# Improving a nanobody against a MoaD/ThiS family protein

The target is a MoaD/ThiS family protein from Euryarchaeota.

Target sequence: MLSQFFHLSEEDKIKIKVKLSAYYREIVGKKELNMELKEKITVNELMKMLVAEYPKLSEFTDYTMILLNHVYSDGTELIEDGDEIALFPPLDGG

Starting nanobody, numbered sequentially from its first residue: EVQLVESGGGLVQAGGSLRLSCVASGIDLSKDVFAWYRQPPGNERDWVATIFRGIYRIADSVKGRFTVSRDNAKNTLYLQMNSLEPEDTATYYCWDGKYNIWGQGTLVTVSS

Backbone model:
Amino acid sequence: MLSQFFHLSEEDKIKIKVKLSAYYREIVGKKELNMELKEKITVNELMKMLVAEYPKLSEFTDYTMILLNHVYSDGTELIEDGDEIALFPPLDGG
Amino acid sequence: EVQLVESGGGLVQAGGSLRLSCVASGIDLSKDVFAWYRQPPGNERDWVATIFRGIYRIADSVKGRFTVSRDNAKNTLYLQMNSLEPEDTATYYCWDGKYNIWGQGTLVTVSS
């Protein structure tokens, strides 16, 4: 069945929100990004994709605090549908 | 050794199509973030498209005209460019996110 080869239902799409503050917002030009993903990826993998799209983010990635649904992330968590990822500058500024 | 080699560039009239190829060696296209960028003459390098496993992202400026795909058996990334405009004139580069390696680029010239 052709439908079995083309799994395009909304159930396969993961819809997430990336919240951006301070210099992340200036680099991206938006307070938030709404993204659709066709599969689950880790927080670290999402960061790689964001850096590819917005290369200036690479200047800050080692120091970025990431919240996944308001809880600190070490980057290894798998992102699920409806998740919110927030990027914050380091508290101690480095 | 990791290498990315772009090809398929050339001179094309506005409204035409080209397919660019990026052949990768020493790295598995199916497992890492890869992207296409372009550098218009006298300008900075701009992001065009990203592919990571089954996830594809396309820059707004070319959305609906460009698509990215890959052939895992040939370890080759493609950029299909349709409805080309003079503003698409640039050197196009393939990039890998694991080792931060760039190809040498392939020139696309779109004449009016």

The structures and binding outcomes here are all computed; no laboratory measurement supports them.

## 1. I55Y/R57V

Problem: The starting design is the first template. Both edits fall in CDR2: I55 becomes tyrosine and R57 becomes valine. What's the predicted verdict on I55Y/R57V?

Solution: Unfavourable, with much weaker binding predicted. In the template, I55 packs against target L37, E39, I41 and M49, while R57 touches M35 and M49 and forms a salt bridge with E53. The variant gives no dependable pose, so its new contacts can't be read. Valine has no charge to offer E53, which probably hurts, but the two edits aren't separated. The template stays.

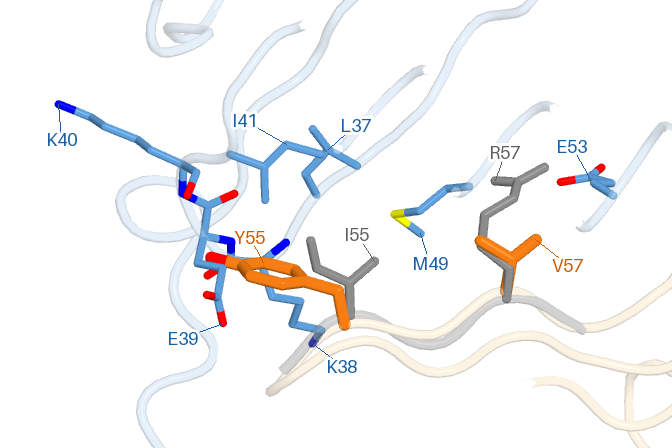
Close-up of I55Y and R57V laid onto the earlier design's pose, old side chains gray, new ones orange, and target residues, including L37, M49 and E53, blue. Each close-up shows one of several predicted models, with close polar atoms joined by dashes; some don't hold up in repeat predictions, and the text doesn't count them.

## 2. V33I/I55S

Problem: V33 in CDR1 becomes isoleucine, and I55 in CDR2 becomes serine. Which direction does the predicted affinity for the target move with V33I/I55S?

Solution: Downward, by a plain margin. I33 keeps the valine's contacts with target K48 and M49. S55 keeps only L37 of the four residues I55 touches, and adds a side-chain hydrogen bond to the backbone of K38. A small polar serine is likely a poor stand-in for isoleucine on this largely greasy surface. The template is unchanged.

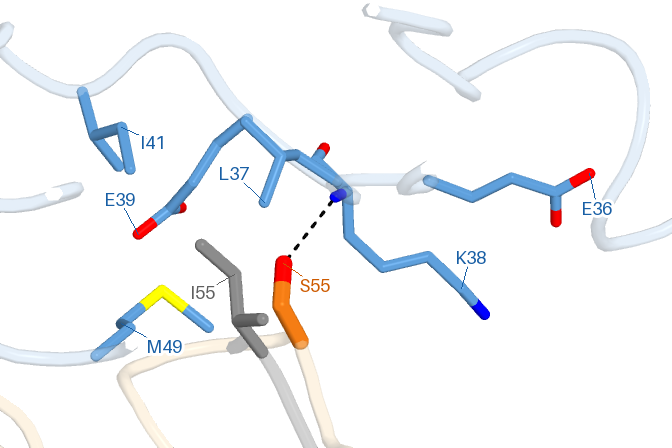
Close-up of I55S with target residues L37, K38, E39, I41 and M49.

## 3. R53H/G54Y

Problem: Two neighbours in CDR2 change: R53 to histidine and G54 to tyrosine. Is the interaction with the target likely to be reinforced by R53H/G54Y?

Solution: No, it is predicted to be badly undermined. R53 forms salt bridges with target E39 and E45 and a side-chain hydrogen bond to the backbone of K40; G54 bonds to E39 through its own backbone. The model can't place the new side chains reliably. Histidine carries less positive charge than arginine at neutral pH, so it is probably a weaker partner for two glutamates. Tyrosine's share of the loss is unknown. Neither edit is kept.

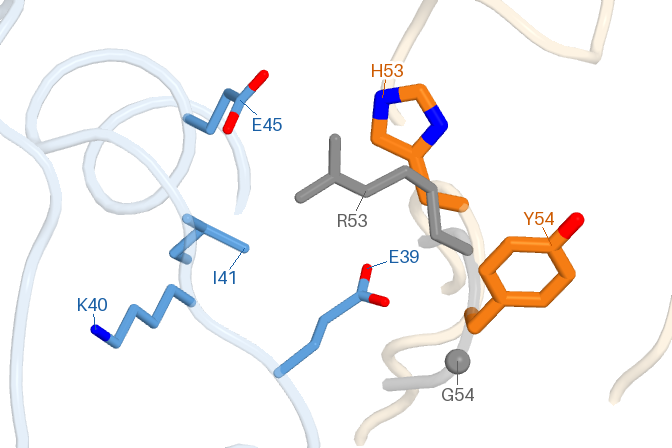
Close-up of R53H and G54Y with target residues E39, K40, I41 and E45.

## 4. F52L/K98N

Problem: F52 in CDR2 becomes leucine, and K98 in CDR3 becomes asparagine. I'd be thankful to know whether the F52L/K98N variant is predicted to lose or gain affinity relative to the template.

Solution: It gains affinity, by a plain margin in the prediction. L52 holds the same target residues as F52: I41, E45 and M49. K98 makes no steady contact, whereas N98 packs against K48. Elsewhere, I55 gives up I41 and M49. Removing a positive charge near the target's own lysine may help, though the edits aren't tested apart. Both L52 and N98 go into the new template.

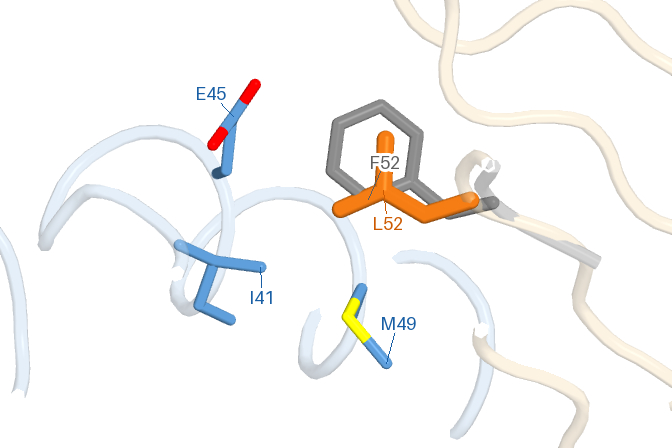
Close-up of F52L with target residues I41, E45 and M49.

## 5. T50H/N98Q

Problem: T50 in CDR2 becomes histidine, and the recently introduced N98 in CDR3 becomes glutamine. Does T50H/N98Q impair the predicted binding?

Solution: Yes, severely. T50 only grazes target M49 and A52, and N98 packs against K48. No trustworthy placement emerges for either replacement. Histidine is bulkier than threonine and may crowd a spot close to the target, but glutamine could equally be at fault. The template keeps T50 and N98.

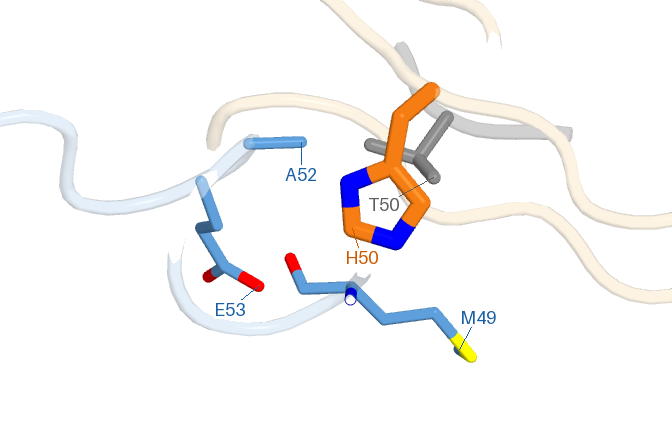
Close-up of T50H with target residues M49, A52 and E53.

## 6. V33Q/T50S

Problem: V33 in CDR1 becomes glutamine, and T50 in CDR2 becomes serine. What's the predicted verdict on V33Q/T50S?

Solution: Unfavourable, with much weaker binding expected. V33 rests on target K48 and M49; T50 makes only slight contact with M49 and A52. The modelled pose is too uncertain to show what replaces them. Glutamine puts a polar group where a greasy side chain meets M49, a likely cost, although serine's part can't be ruled out. Neither edit is carried forward.

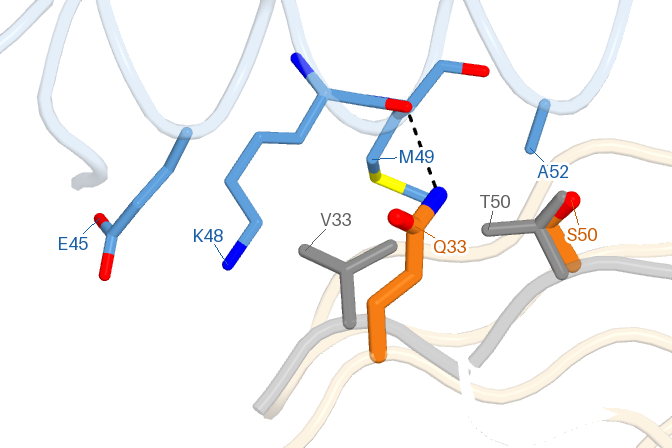
Close-up of V33Q and T50S with target residues E45, K48, M49 and A52.

## 7. I55L/R57N

Problem: Both edits are in CDR2: I55 becomes leucine and R57 becomes asparagine. Which direction does the predicted affinity move with I55L/R57N?

Solution: Downward, and by a lot. L55 keeps I55's contacts with target L37 and E39 and adds K38. N57 keeps a hydrogen bond to E53, but the salt bridge and the packing on M35 and M49 disappear. Asparagine is shorter and uncharged, so it probably replaces only part of what arginine does. The pair isn't separated, and the template stands.

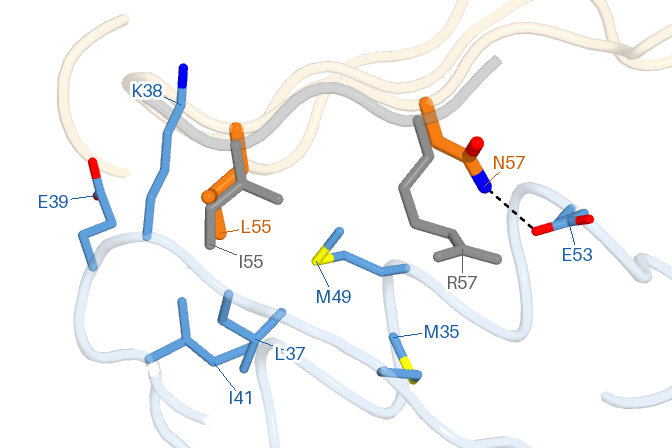
Close-up of I55L and R57N with target residues including L37, K38, M49 and E53.

## 8. L52W/R57Y

Problem: Two CDR2 positions receive large aromatic residues: L52 becomes tryptophan and R57 becomes tyrosine. Is the interaction with the target likely to be reinforced by L52W/R57Y?

Solution: No, the prediction has it strongly undermined. L52 packs against target I41, E45 and M49; R57 covers M35 and M49 and pairs with E53. The new arrangement can't be modelled with confidence. Tryptophan is far larger than leucine and may not fit the same space, but the loss of arginine is an equally open explanation. The template is retained.

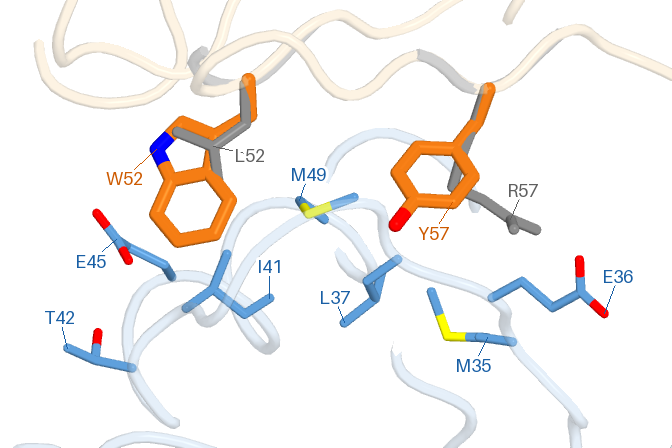
Close-up of L52W and R57Y laid onto the earlier design's pose, with target residues including M35, I41, E45 and M49.

## 9. L52I/R53Q

Problem: Still in CDR2, L52 becomes isoleucine and R53 becomes glutamine. Is the L52I/R53Q variant predicted to lose or gain affinity relative to the template?

Solution: It loses affinity, heavily, in the prediction. L52 touches target I41, E45 and M49, and R53 holds E39 and E45 by salt bridges. What the new residues do is unclear, as the pose is unreliable. Glutamine is neutral and can't form those salt bridges, a likely part of the drop. Isoleucine isn't tested alone. Both edits are dropped.

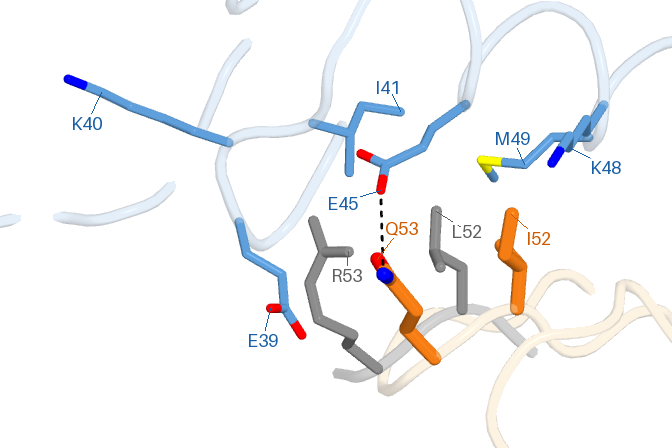
Close-up of L52I and R53Q with target residues including E39, I41, E45 and M49.

## 10. G54S/Y56E

Problem: In CDR2, G54 becomes serine and Y56 becomes glutamate. Does G54S/Y56E impair the predicted binding?

Solution: No, it is predicted to improve binding plainly. S54 keeps the backbone hydrogen bond to target E39 and adds one from its side chain. Position 56 has no steady target contact before or after, and L52 loses its contact with I41. The small, polar serine side chain probably helps, though glutamate's contribution isn't isolated. S54 and E56 join the template.

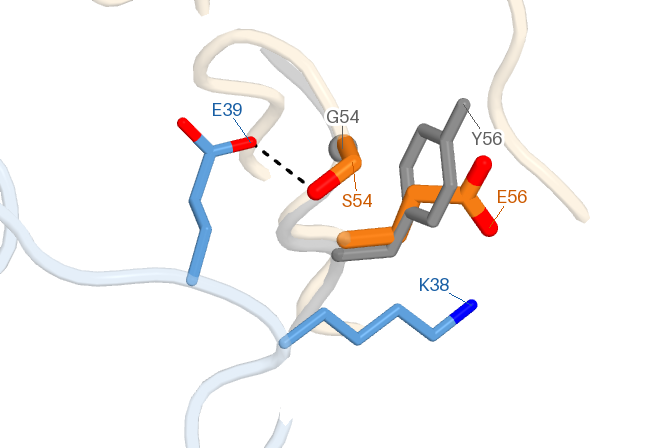
Close-up of G54S and Y56E with target residues K38 and E39.

## 11. R53D/S54R

Problem: Neighbouring CDR2 residues change again: R53 becomes aspartate and S54 becomes arginine. What's the predicted verdict on R53D/S54R?

Solution: Unfavourable, with far weaker binding predicted. R53 pairs with target E39 and E45, and S54 bonds to E39 through both backbone and side chain. The variant's contacts can't be assigned reliably. Aspartate brings a negative charge towards two glutamates, so repulsion is a likely factor; a positive charge next door doesn't rescue the pair. The template keeps R53 and S54.

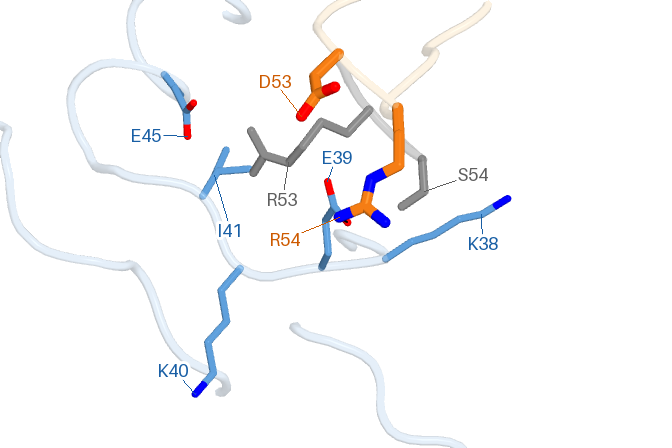
Close-up of R53D and S54R with target residues including K38, E39 and E45.

## 12. R57L/N98D

Problem: R57 in CDR2 becomes leucine, and N98 in CDR3 becomes aspartate. Which direction does the predicted affinity move with R57L/N98D?

Solution: Nowhere; it stays about put. R57 packs against target M35, M49 and E53 and forms a salt bridge with E53, while L57 keeps only M49. D98 retains N98's contact with K48 and adds a salt bridge to it. The charge pair gained may offset the one lost. With no gain predicted, the template is unchanged.

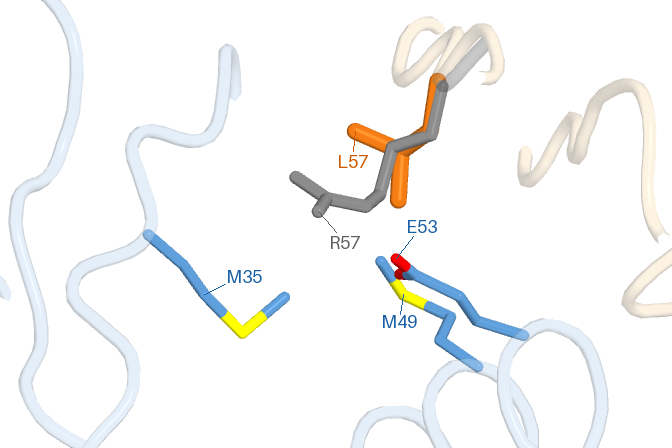
Close-up of R57L with target residues M35, M49 and E53.

## 13. S54D/I55L

Problem: In CDR2, S54 becomes aspartate and I55 becomes leucine. Is the interaction with the target likely to be reinforced by S54D/I55L?

Solution: No, likely undermined, by a plain margin. S54's two hydrogen bonds to target E39 give way to an aspartate sitting near that glutamate. L55 meanwhile keeps L37, E39 and M49 and adds K38 and I41. Repulsion between like charges probably outweighs the wider packing, though the edits come as a pair. Neither is adopted.

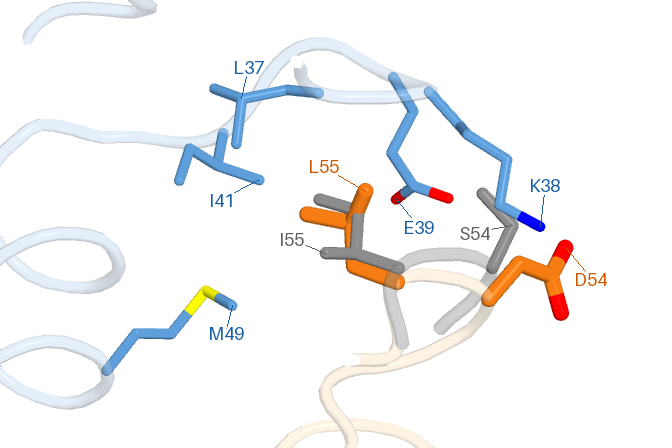
Close-up of S54D and I55L with target residues L37, K38, E39, I41 and M49.

## 14. T50V/R57L

Problem: T50 and R57, both in CDR2, become valine and leucine. Is the T50V/R57L variant predicted to lose or gain affinity relative to the template?

Solution: It loses affinity, by a large predicted margin. V50 packs on target A52, which T50 only grazes, and L52 regains I41. L57 keeps M49 but gives up M35 and the salt bridge with E53. That lost charge pair may matter, but R57L alongside N98D is predicted neutral, so the contacts don't fully explain this fall. The template stands.

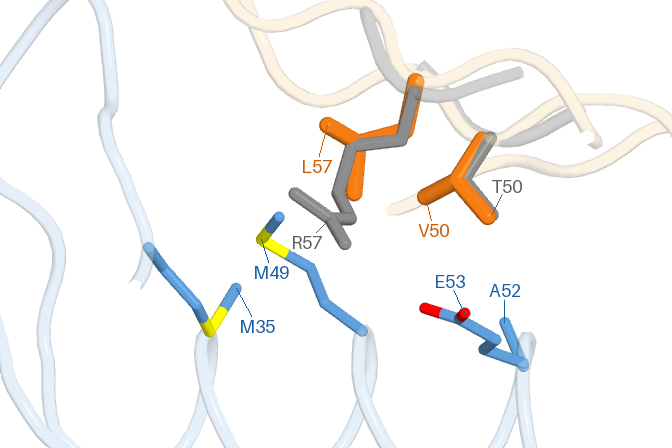
Close-up of T50V and R57L with target residues M35, M49, A52 and E53.

## 15. F34L/G97V

Problem: F34 in CDR1 becomes leucine, and G97 in CDR3 becomes valine. Does F34L/G97V impair the predicted binding?

Solution: No, it is predicted to improve binding plainly. G97 merely brushes target K48, while V97 packs against V51 and A52. Around it, T50 now packs on A52 and W95 on P55, though W47 loses A52. Position 34 has no steady target contact either way. Valine's nonpolar side chain suits this greasy patch, a likely benefit, but leucine's effect isn't isolated. L34 and V97 enter the template.

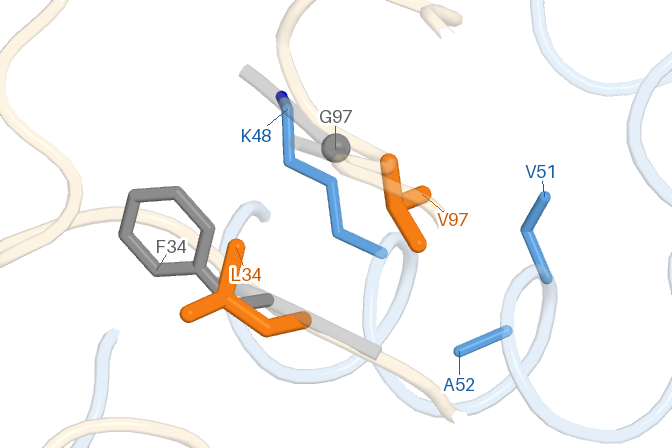
Close-up of F34L and G97V with target residues K48, V51 and A52.

## 16. K31N/I58Y

Problem: K31 in CDR1 becomes asparagine, and I58 in CDR2 becomes tyrosine. What's the predicted verdict on K31N/I58Y?

Solution: Neutral; predicted binding is about the same. Neither original residue has a steady target contact. N31 comes just within reach of target E45, and Y58 gains nothing. Edits this far from the main contacts probably have little to change. The template remains as it is.

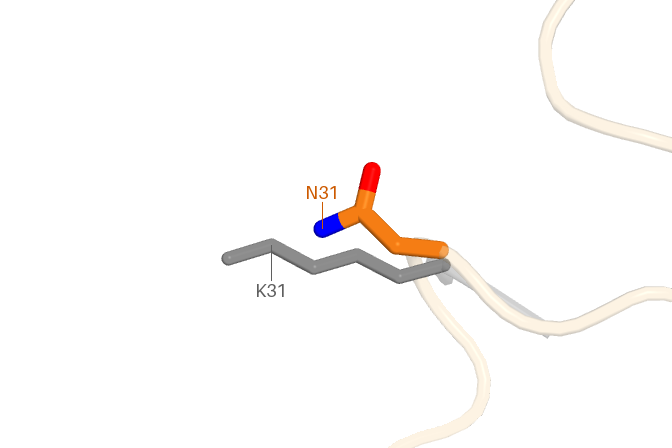
Close-up of K31N, with no target residue close enough to be drawn.

## 17. S30K/I58Y

Problem: S30 in CDR1 becomes lysine, again alongside I58Y in CDR2. Which direction does the predicted affinity move with S30K/I58Y?

Solution: Nowhere to speak of. Neither position holds a steady target contact before or after the change. The added lysine charge finds no partner in the model, which is likely why little happens. Neither edit is carried forward.

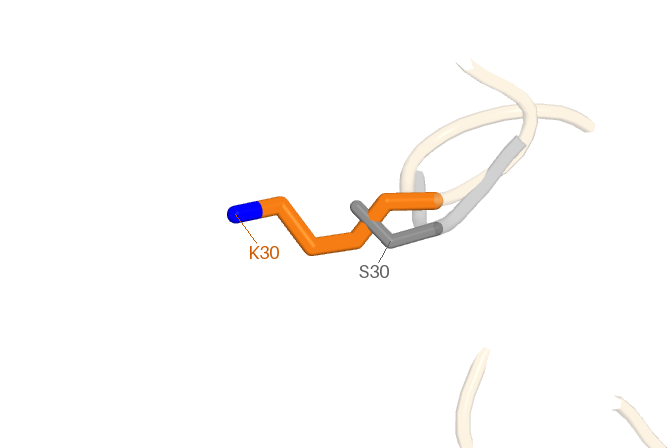
Close-up of S30K, with no target residue close enough to be drawn.

## 18. T50S/L52F

Problem: In CDR2, T50 becomes serine and L52 becomes phenylalanine, the residue found there in the starting design. Is the interaction with the target likely to be reinforced by T50S/L52F?

Solution: No, likely left about as is. T50 packs on target A52, whereas S50 only skims A52 and E53. F52 keeps E45 and M49 and adds I41, which I55 also regains, while R57 loses M49. The larger phenylalanine may make up for the smaller serine. The template stays.

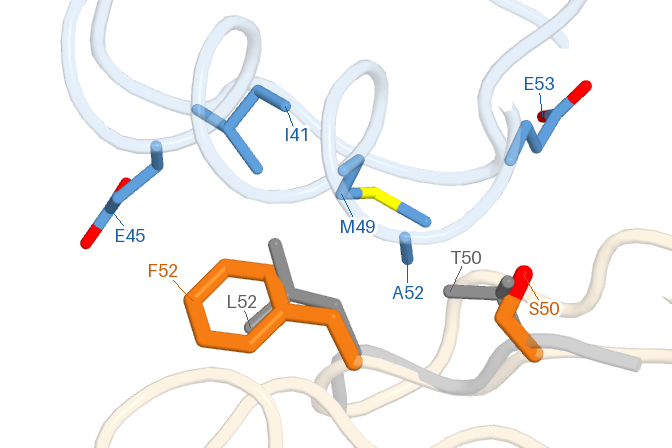
Close-up of T50S and L52F with target residues I41, E45, M49, A52 and E53.

## 19. I55V/R57T

Problem: In CDR2, I55 becomes valine and R57 becomes threonine. Is the I55V/R57T variant predicted to lose or gain affinity relative to the template?

Solution: Neither, to any clear extent. V55 keeps all of I55's contacts: target L37, E39 and M49. T57 loses the salt bridge with E53 and only grazes M35 and M49. Elsewhere, T50 gains M49 and E56 forms a salt bridge with K38. That new charge pair may compensate for the old one. The template is kept.

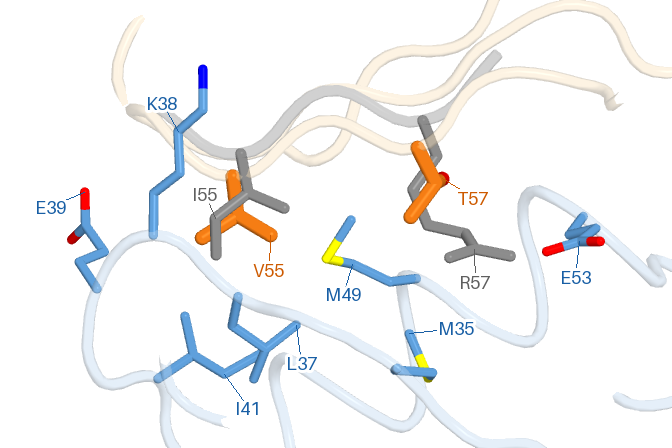
Close-up of I55V and R57T with target residues including L37, K38, M49 and E53.

## The final design

The best design overall is the template that emerges from F34L/G97V. It carries F34L, F52L, G54S, Y56E, G97V and K98N, and is predicted to bind far more strongly than the starting nanobody.

Final sequence: EVQLVESGGGLVQAGGSLRLSCVASGIDLSKDVLAWYRQPPGNERDWVATILRSIERIADSVKGRFTVSRDNAKNTLYLQMNSLEPEDTATYYCWDVNYNIWGQGTLVTVSS

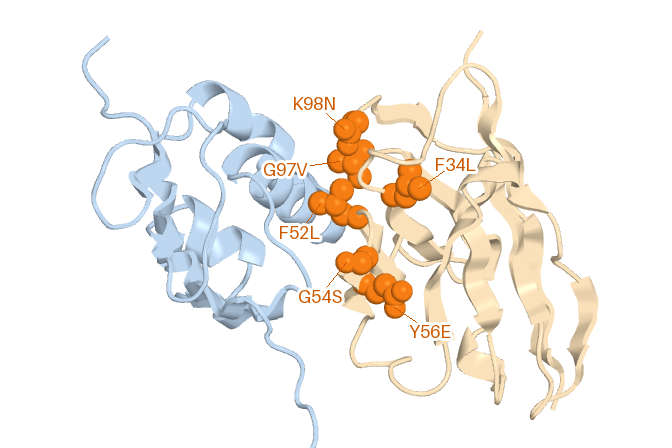
The whole final complex, target pale blue and binder pale orange, with the side chains that differ from the start as orange spheres.

## What this target wants from a binder

The target offers glutamates (E39, E45, E53) beside a greasy surface (L37, I41, M49, V51, A52, P55). The predictions favor a binder that answers both.

Position 53 wants arginine: every pair replacing it, with histidine, glutamine or aspartate, is predicted far worse. Position 54 wants something small that can hydrogen-bond to E39. Serine arrives with a gain, while the pairs bringing tyrosine, arginine or aspartate all lose.

Position 55 favors isoleucine, with valine apparently tolerated; the pairs bringing leucine, serine or tyrosine lose. Position 52 accepts leucine or phenylalanine, but isoleucine and tryptophan appear only in losing pairs. Valine suits position 33, and threonine is the safest choice at 50, where serine gives mixed results.

Arginine at 57 is useful but not indispensable. Leucine and threonine can be neutral, in both cases when a new salt bridge forms elsewhere; valine, asparagine and tyrosine come only with large losses.

In CDR3, valine at 97 reaches V51 and A52, and asparagine or aspartate at 98 suits K48. Y37, W47 and W95 also touch the target but are never varied, so their importance is untested. Positions 30, 31 and 58 seem to matter little.

Above all, avoid placing negative charge near E39 and E45, or trading away arginine's charge without a replacement. Because every edit comes in a pair, these single-position lessons remain provisional.